# Side-chain swaps in a nanobody designed against a HicA family toxin

The starting design was a nanobody modelled against a HicA family addiction module toxin from a Bacteroidales bacterium. It sat with CDR3 across helices and loops of the target, supported by CDR1, CDR2 and the framework.

Target sequence: MKFKIKINEDTSFSDIRLELENLRAAPVTEIPLNHLRKIIEFLGASEVPASGSSVRFRHHILDDHPYYHGYFQIHKIHKGGDKDQIKKNDYSRILHPTLITIIELLEK

Starting nanobody: QVQLVESGGGLVQAGGSLRLSCTASGRTDSIGVTAWFRQAPGKERDRVSAIRIEDGSTWYHDSVKGRFTISRDNAKNTVYLQMNSLKPEDTAVYYCAASLANRLKDVSDAQYWGQGTQVTVSS

Co-folded model of the target and the binder:
């Protein structure tokens, strides 16, 4: 399975929503971390320092959110180099709803 | 929150130059993209130029390429639009806009807008 989305100035939030759903529906157990990074950074989040297997992001639209307080994170599966992965279940339960929330706030 | 204030508009002869400024205040570190839009009478508000804050990459509408330059001064939280070789068809209200994402192509992508500044180019 190839994890590809062309992200450029023509990419819409509808395109991102479609990709997020395609990832949730995909018959895989892991998603490449770098694929998710492209989406996260397109939405305006910045990666920040974290410990261990944590990958942590800052998004200003979340600063006043009562749960996120400006930050979100997920654990990676270390594979080395550019091959780190995210468990599909963690994407679906944690990252997918977080990214949808960010999109909803940006469109508000 | 972010506030945007434009300045630098005015009346200029065709072939002349103007420099627009957009100064941001508030949570300015949240801005992902700043863009200039313009709206001429009877027309929709169209994107003229944009600059992505993270890497400084720029975009220009074909009708302004080679004549307009967008730039930023991070210390002043200010984005500039240098407009050279102005034409009567550049006459419009120019608006500064900011997105908290790394996209600002359409009007609906902006979370914050300035008040607008009039640019009038006479022949």
């Amino acid at each position: 399975m190839k994890f590809k989305i062309k992200i450029n100035e023509d990419t819409s939030f509808s395109d991102i929503r479609l990709e997020l759903e395609n990832l949730r529906a995909a018959p895989v157990t892991e998603i490449p971390l770098n694929h998710l990074r492209k989406i996260i950074e397109f939405l305006g989040a910045s990666e920040v320092p974290a410990s261990g297997s944590s990958v942590r992001f800052r998004h200003h639209i979340l600063d006043d959110h009562p749960y996120y307080h400006g930050y979100f994170q997920i654990h990676k599966i270390h594979k080395g180099g550019d091959k780190d992965q995210i468990k599909k279940n963690d994407y679906s339960r944690i990252l997918h709803p977080t990214l949808i929330t960010i999109i909803e706030l940006l469109e508000k | 929150q972010v506030q945007l204030v434009e300045s630098g508009g005015g009346l200029v002869q065709a072939g002349g130059s103007l420099r627009l400024s957009c100064t941001a205040s508030g949570r300015t570190d949240s801005i992902g993209v700043t863009a200039w839009f313009r709206q001429a009478p009877g027309k929709e508000r169209d994107r003229v130029s944009a600059i992505r804050i993270e890497d400084g990459s720029t975009w220009y509408h074909d009708s302004v390429k080679g004549r307009f330059t967008i730039s930023r001064d991070n210390a002043k939280n200010t984005v500039y639009l240098q407009m050279n070789s102005l034409k009567p068809e550049d006459t419009a209200v120019y608006y500064c806009a900011a997105s908290l994402a790394n996209r600002l192509k359409d009007v609906s992508d902006a979370q914050y807008w300035g008040q607008g500044t009039q640019v009038t180019v006479s022949s």

Residues are numbered sequentially along each chain, not by an antibody scheme. In CDR3, L100 rested on target I61, and A101 lay against a hydrophobic patch formed by target F13, L43 and L106. Binder N102 and R103 both touched target F42 and hydrogen-bonded to the target backbone, while binder Q111 bonded to the backbone of L106. Salt bridges joined binder R27, R47 and K105 to target D63, E9 and D10, respectively. Binder W59 also met E9, and binder S30 lay against target H60.

All structures and outcomes here came from computer prediction, and none was measured in an experiment. Each design was made by swapping binder residues in the running best and was then compared with it.

1. S30->T was predicted to weaken binding. The CDR1 serine had rested against target H60, but the threonine design could not be placed reliably. There may have been little room for an extra methyl group, though no dependable structure showed this.

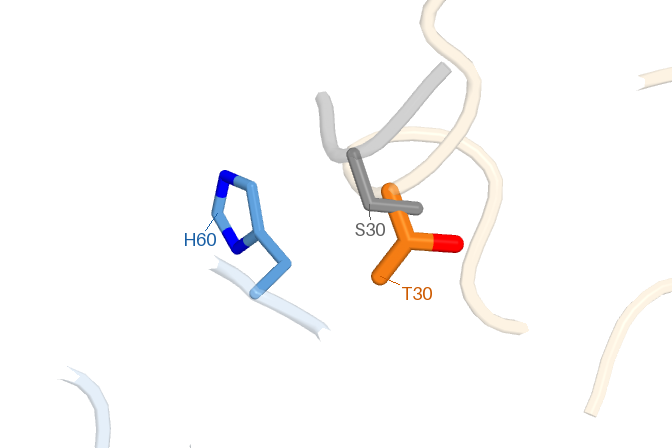
S30->T beside target H60, with the old side chain gray, the new one orange and target residues blue. These views use one predicted model apiece and draw its polar contacts as dashes; only those that persist from model to model count as bonds in the text.

2. S30->V/A101->V/R103->H was predicted to weaken binding greatly. The original residues had met target H60, the hydrophobic patch, and F42 and the E9 and T11 backbone, respectively; afterwards the binder's position was uncertain. Valine could have crowded a site fitted to alanine, and histidine lacks the reach of arginine, but these effects could not be separated.

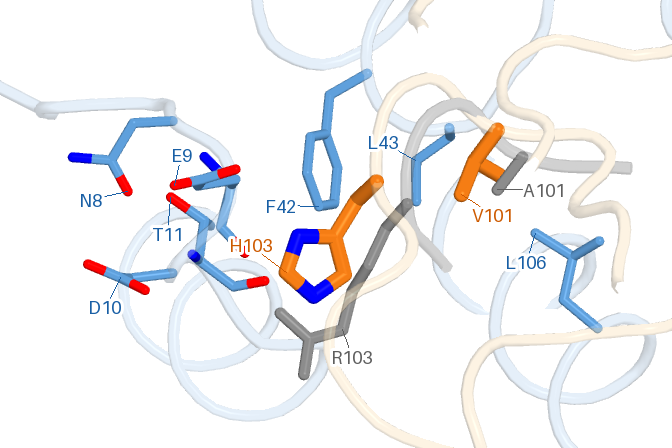
A101->V and R103->H with target N8, E9, D10, T11, F42, L43 and L106.

3. With S30->P, binding was predicted to weaken. Proline still lay against target H60, and the neighbouring binder D29 gained a hydrogen bond to that histidine. However, D29 also came close to target D63, so repulsion between the carboxylates may have outweighed the new bond. The starting design remained the running best.

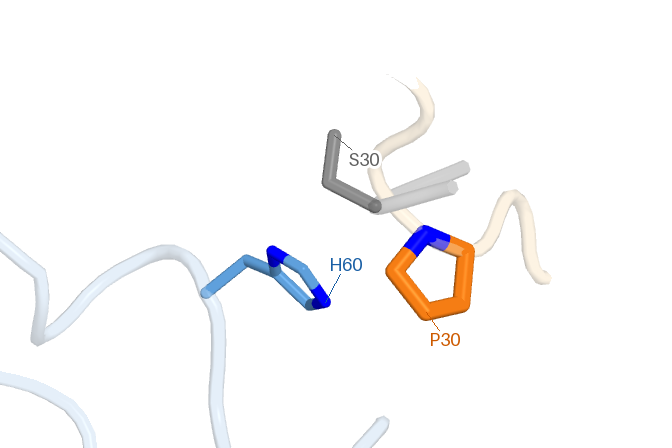
S30->P next to target H60.

4. N102->Q was predicted to strengthen binding greatly, and this design became the running best. In CDR3, glutamine kept both the packing on target F42 and the backbone-to-backbone hydrogen bond with it, but lost asparagine's bond to the backbone of target E41. The longer amide side chain may have fitted more comfortably, although the contacts alone did not explain the gain.

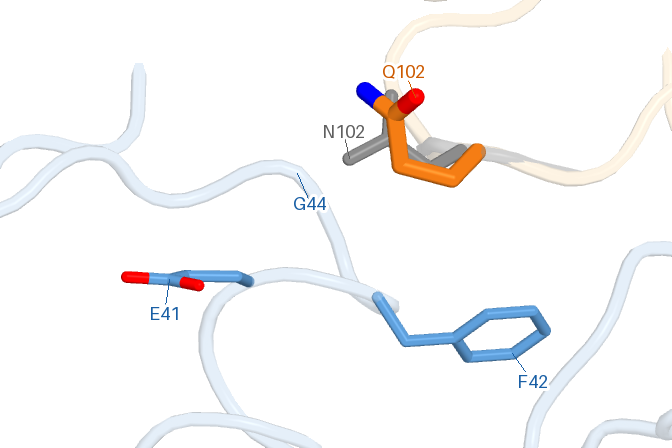
N102->Q among target E41, F42 and G44.

5. G32->L was predicted to strengthen binding and was carried forward. The CDR1 glycine had made no lasting contact, whereas leucine lay against target G44, and binder Q111 gained packing on target L106. Because G44 has no side chain, it plausibly offered exposed backbone for a nonpolar group to cover. Replacing the binder's glycine may also have steadied CDR1.

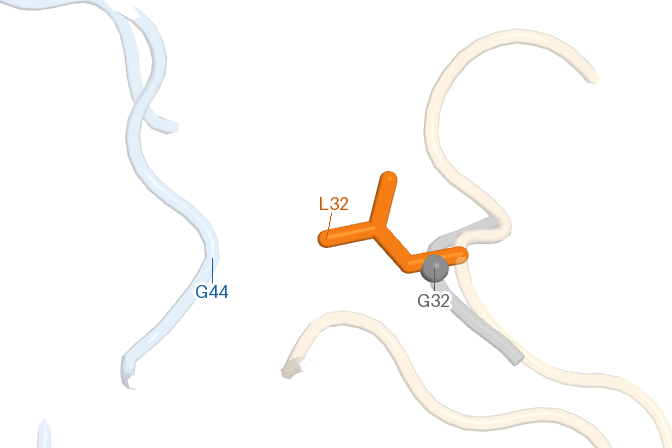
G32->L beside target G44.

6. E54->S left predicted binding about the same and was not adopted. Neither glutamate nor serine at this CDR2 position engaged the target consistently, which probably explains why removing the charge mattered little.

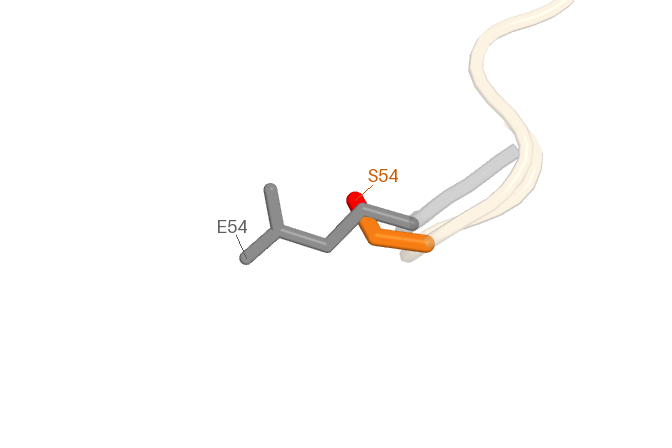
E54->S, with no target residue near enough to be drawn.

7. L32->V made little difference to predicted binding, so leucine stayed. The shorter valine only grazed target G44, and binder Q111 lost its packing on target L106. Those contacts were therefore perhaps less important than having a nonpolar, less flexible residue in place of glycine.

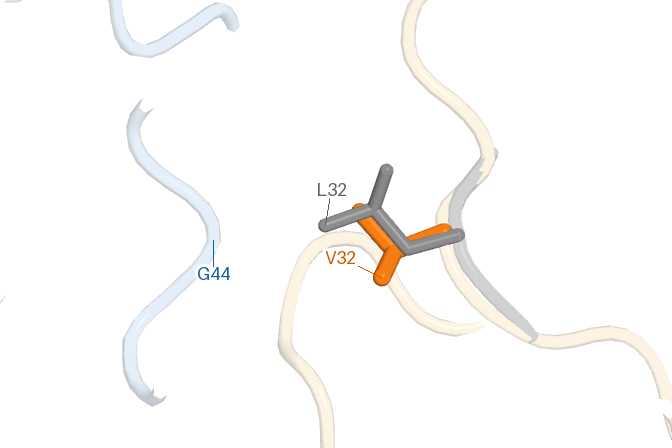
L32->V beside target G44.

8. V33->I/E54->S/S57->T was predicted to strengthen binding, and all three swaps entered the running best. Position 33 in CDR1 and positions 54 and 57 in CDR2 made no stable target contact before or after. Binder W59, however, regained the hydrogen bond and packing with target E9 seen in the starting design, suggesting an indirect effect on loop shape. E54->S had been neutral alone, and no single swap could be credited.

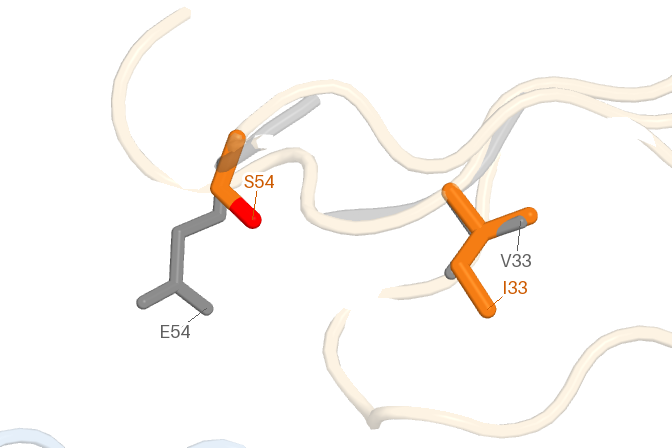
V33->I and E54->S, with no target residue near enough to be drawn.

9. Q102->P was predicted to weaken binding sharply. Glutamine had lain against target F42 with their backbones hydrogen-bonded, while the proline design gave no trustworthy arrangement. Proline lacks a backbone NH and restricts the chain's angles, either of which could have disrupted this pairing.

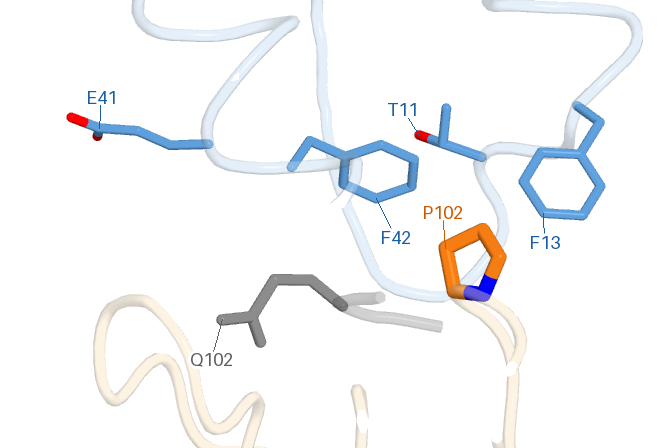
Q102->P with target T11, F13, E41 and F42.

10. For L100->F/A101->Q/R103->H, the prediction was much weaker binding. Binder L100 had covered target I61 and A101 the hydrophobic patch. R103 by now lay along target T11, S12 and F42, bonding to the T11 backbone. The new contacts could not be established. A larger, polar residue at 101 seemed ill suited to the patch, but this design also shared R103->H with the second, so the cause remained open.

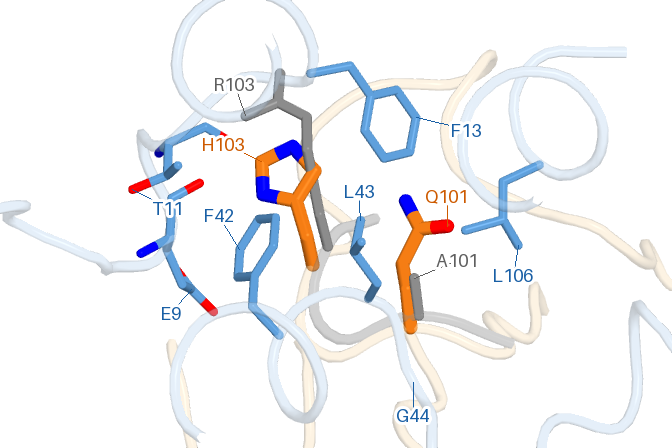
A101->Q and R103->H with target E9, T11, F13, F42, L43, G44 and L106.

11. D109->I was predicted to weaken binding substantially. The CDR3 aspartate had only brushed target F13, whereas isoleucine packed against it. Binder R103 also reached F13, and binder K105 settled against target E9. Meanwhile, E9 lost its salt bridge to binder R47 and its hydrogen bond and packing with binder W59. The added hydrophobic contact may have shifted the nanobody at the expense of more valuable polar interactions.

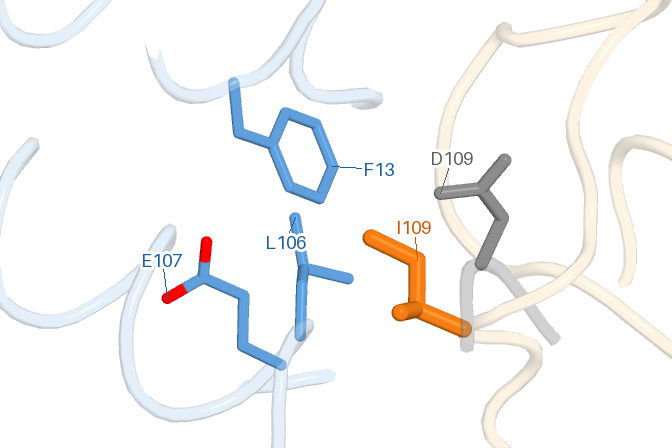
D109->I near target F13, L106 and E107.

12. Binding was predicted to weaken greatly with R103->S/K105->R/S108->F, all in CDR3. Serine at 103 still touched target F42 but no longer engaged T11 or S12. Arginine at 105 lay against target E9 and D10 without lysine's salt bridge to D10, so keeping the charge did not preserve the pairing. Phenylalanine at 108 lost serine's faint contact with target L106. Any of these losses could have contributed.

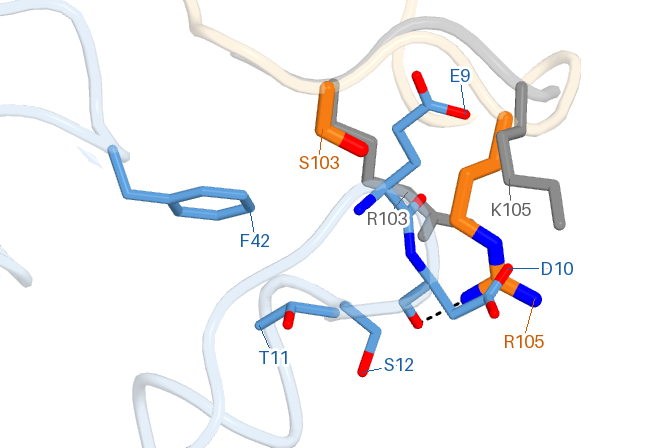
R103->S and K105->R with target E9, D10, T11, S12 and F42.

13. D29->N/R103->F/K105->P was predicted to weaken binding severely, and no reliable complex emerged. D29 in CDR1 had only skimmed target H60, while binder R103 and K105 had held the target loop at T11 and D10. Neither phenylalanine nor proline could supply those polar side-chain interactions, a plausible cause that this combined design did not isolate.

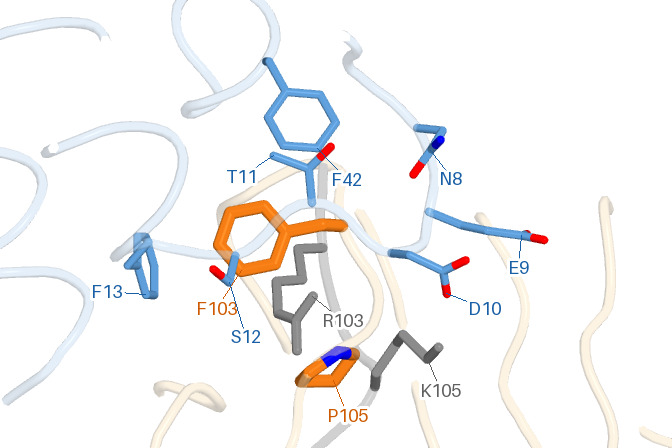
R103->F and K105->P with target N8, E9, D10, T11, S12, F13 and F42.

14. Q102->L/R103->V/Q111->I was predicted to weaken binding by a wide margin. These CDR3 residues had hydrogen-bonded to the backbone of target F42, T11 and L106, respectively, and their replacements left the binder's placement unresolved. Aliphatic side chains cannot form hydrogen bonds, and their branching may also have distorted the loop, but the share of each swap was unknown.

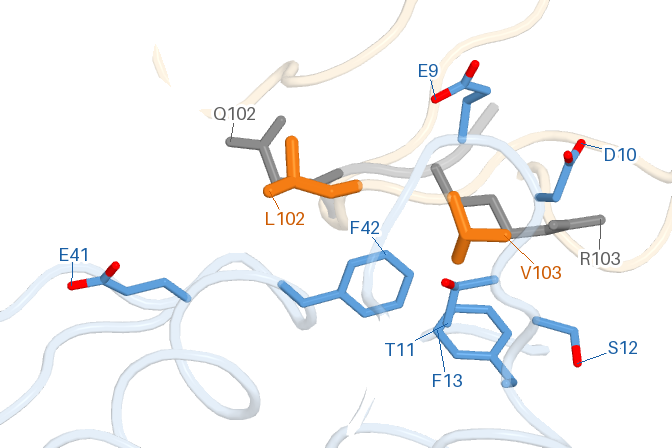
Q102->L and R103->V with target E9, D10, T11, S12, F13, E41 and F42.

15. R103->Y was predicted to weaken binding greatly. Tyrosine kept the packing on target T11, S12 and F42 and extended it to F13, but lost the hydrogen bond to the T11 backbone. Binder K105 gained a bond to the backbone of target E9, while binder R47 lost its salt bridge to that residue. This single swap suggested that packing could not replace arginine's charge and hydrogen bonding beside an acidic loop, consistent with every combined design that removed R103.

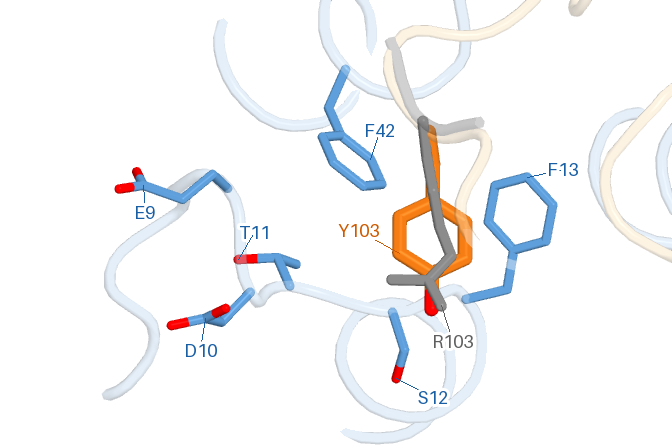
R103->Y with target E9, D10, T11, S12, F13 and F42.

16. After R27->N, predicted binding was essentially unchanged, and arginine was retained. This CDR1 position exchanged a salt bridge with target D63 for a hydrogen bond to target H60. Either the new bond compensated or the salt bridge had contributed little.

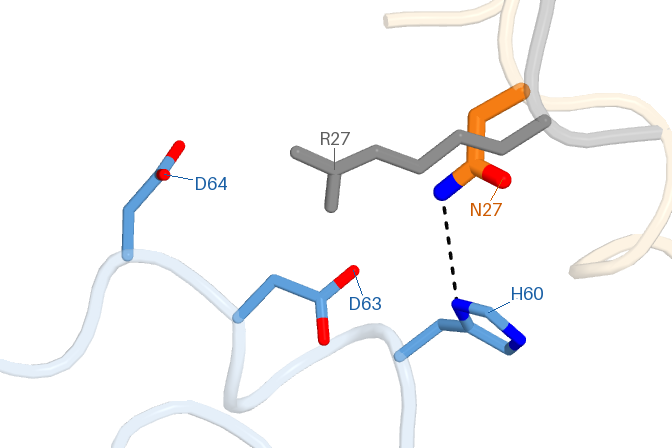
R27->N near target H60, D63 and D64.

The best design overall was the eighth, which carried G32->L/V33->I/E54->S/S57->T/N102->Q. Its interface was modelled with confidence, and it was predicted to bind far more strongly than the starting nanobody.

Final nanobody: QVQLVESGGGLVQAGGSLRLSCTASGRTDSILITAWFRQAPGKERDRVSAIRISDGTTWYHDSVKGRFTISRDNAKNTVYLQMNSLKPEDTAVYYCAASLAQRLKDVSDAQYWGQGTQVTVSS

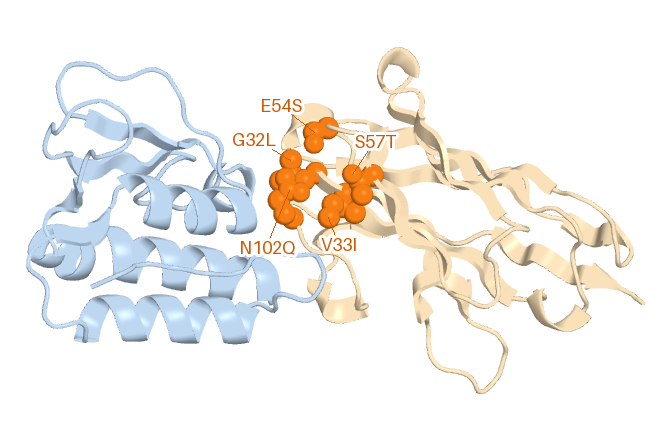
The whole final complex, with the target pale blue, the binder pale orange and side chains that differ from the start as orange spheres.

Against this target, the predictions favoured a CDR3 that combined close nonpolar fit with specific polar contacts. The clearest preferences were glutamine at 102, against target F42, and arginine at 103, bonded to the target T11 backbone. The best design also kept L100 on target I61, the small A101 against target F13, L43 and L106, K105 paired with target D10, and Q111 at target L106, although these positions were varied only in combinations. Contacts from binder R47 and W59 to target E9 appeared worth preserving. In CDR1, serine was preferred at 30, leucine or valine served at 32, and position 27 accepted arginine or asparagine.

The predictions disfavoured threonine or proline at 30, proline at 102, replacement of R103, and isoleucine at 109. In particular, extra hydrophobic contact with target F13 did not pay when polar contacts to the target loop from E9 to T11 were lost along with it.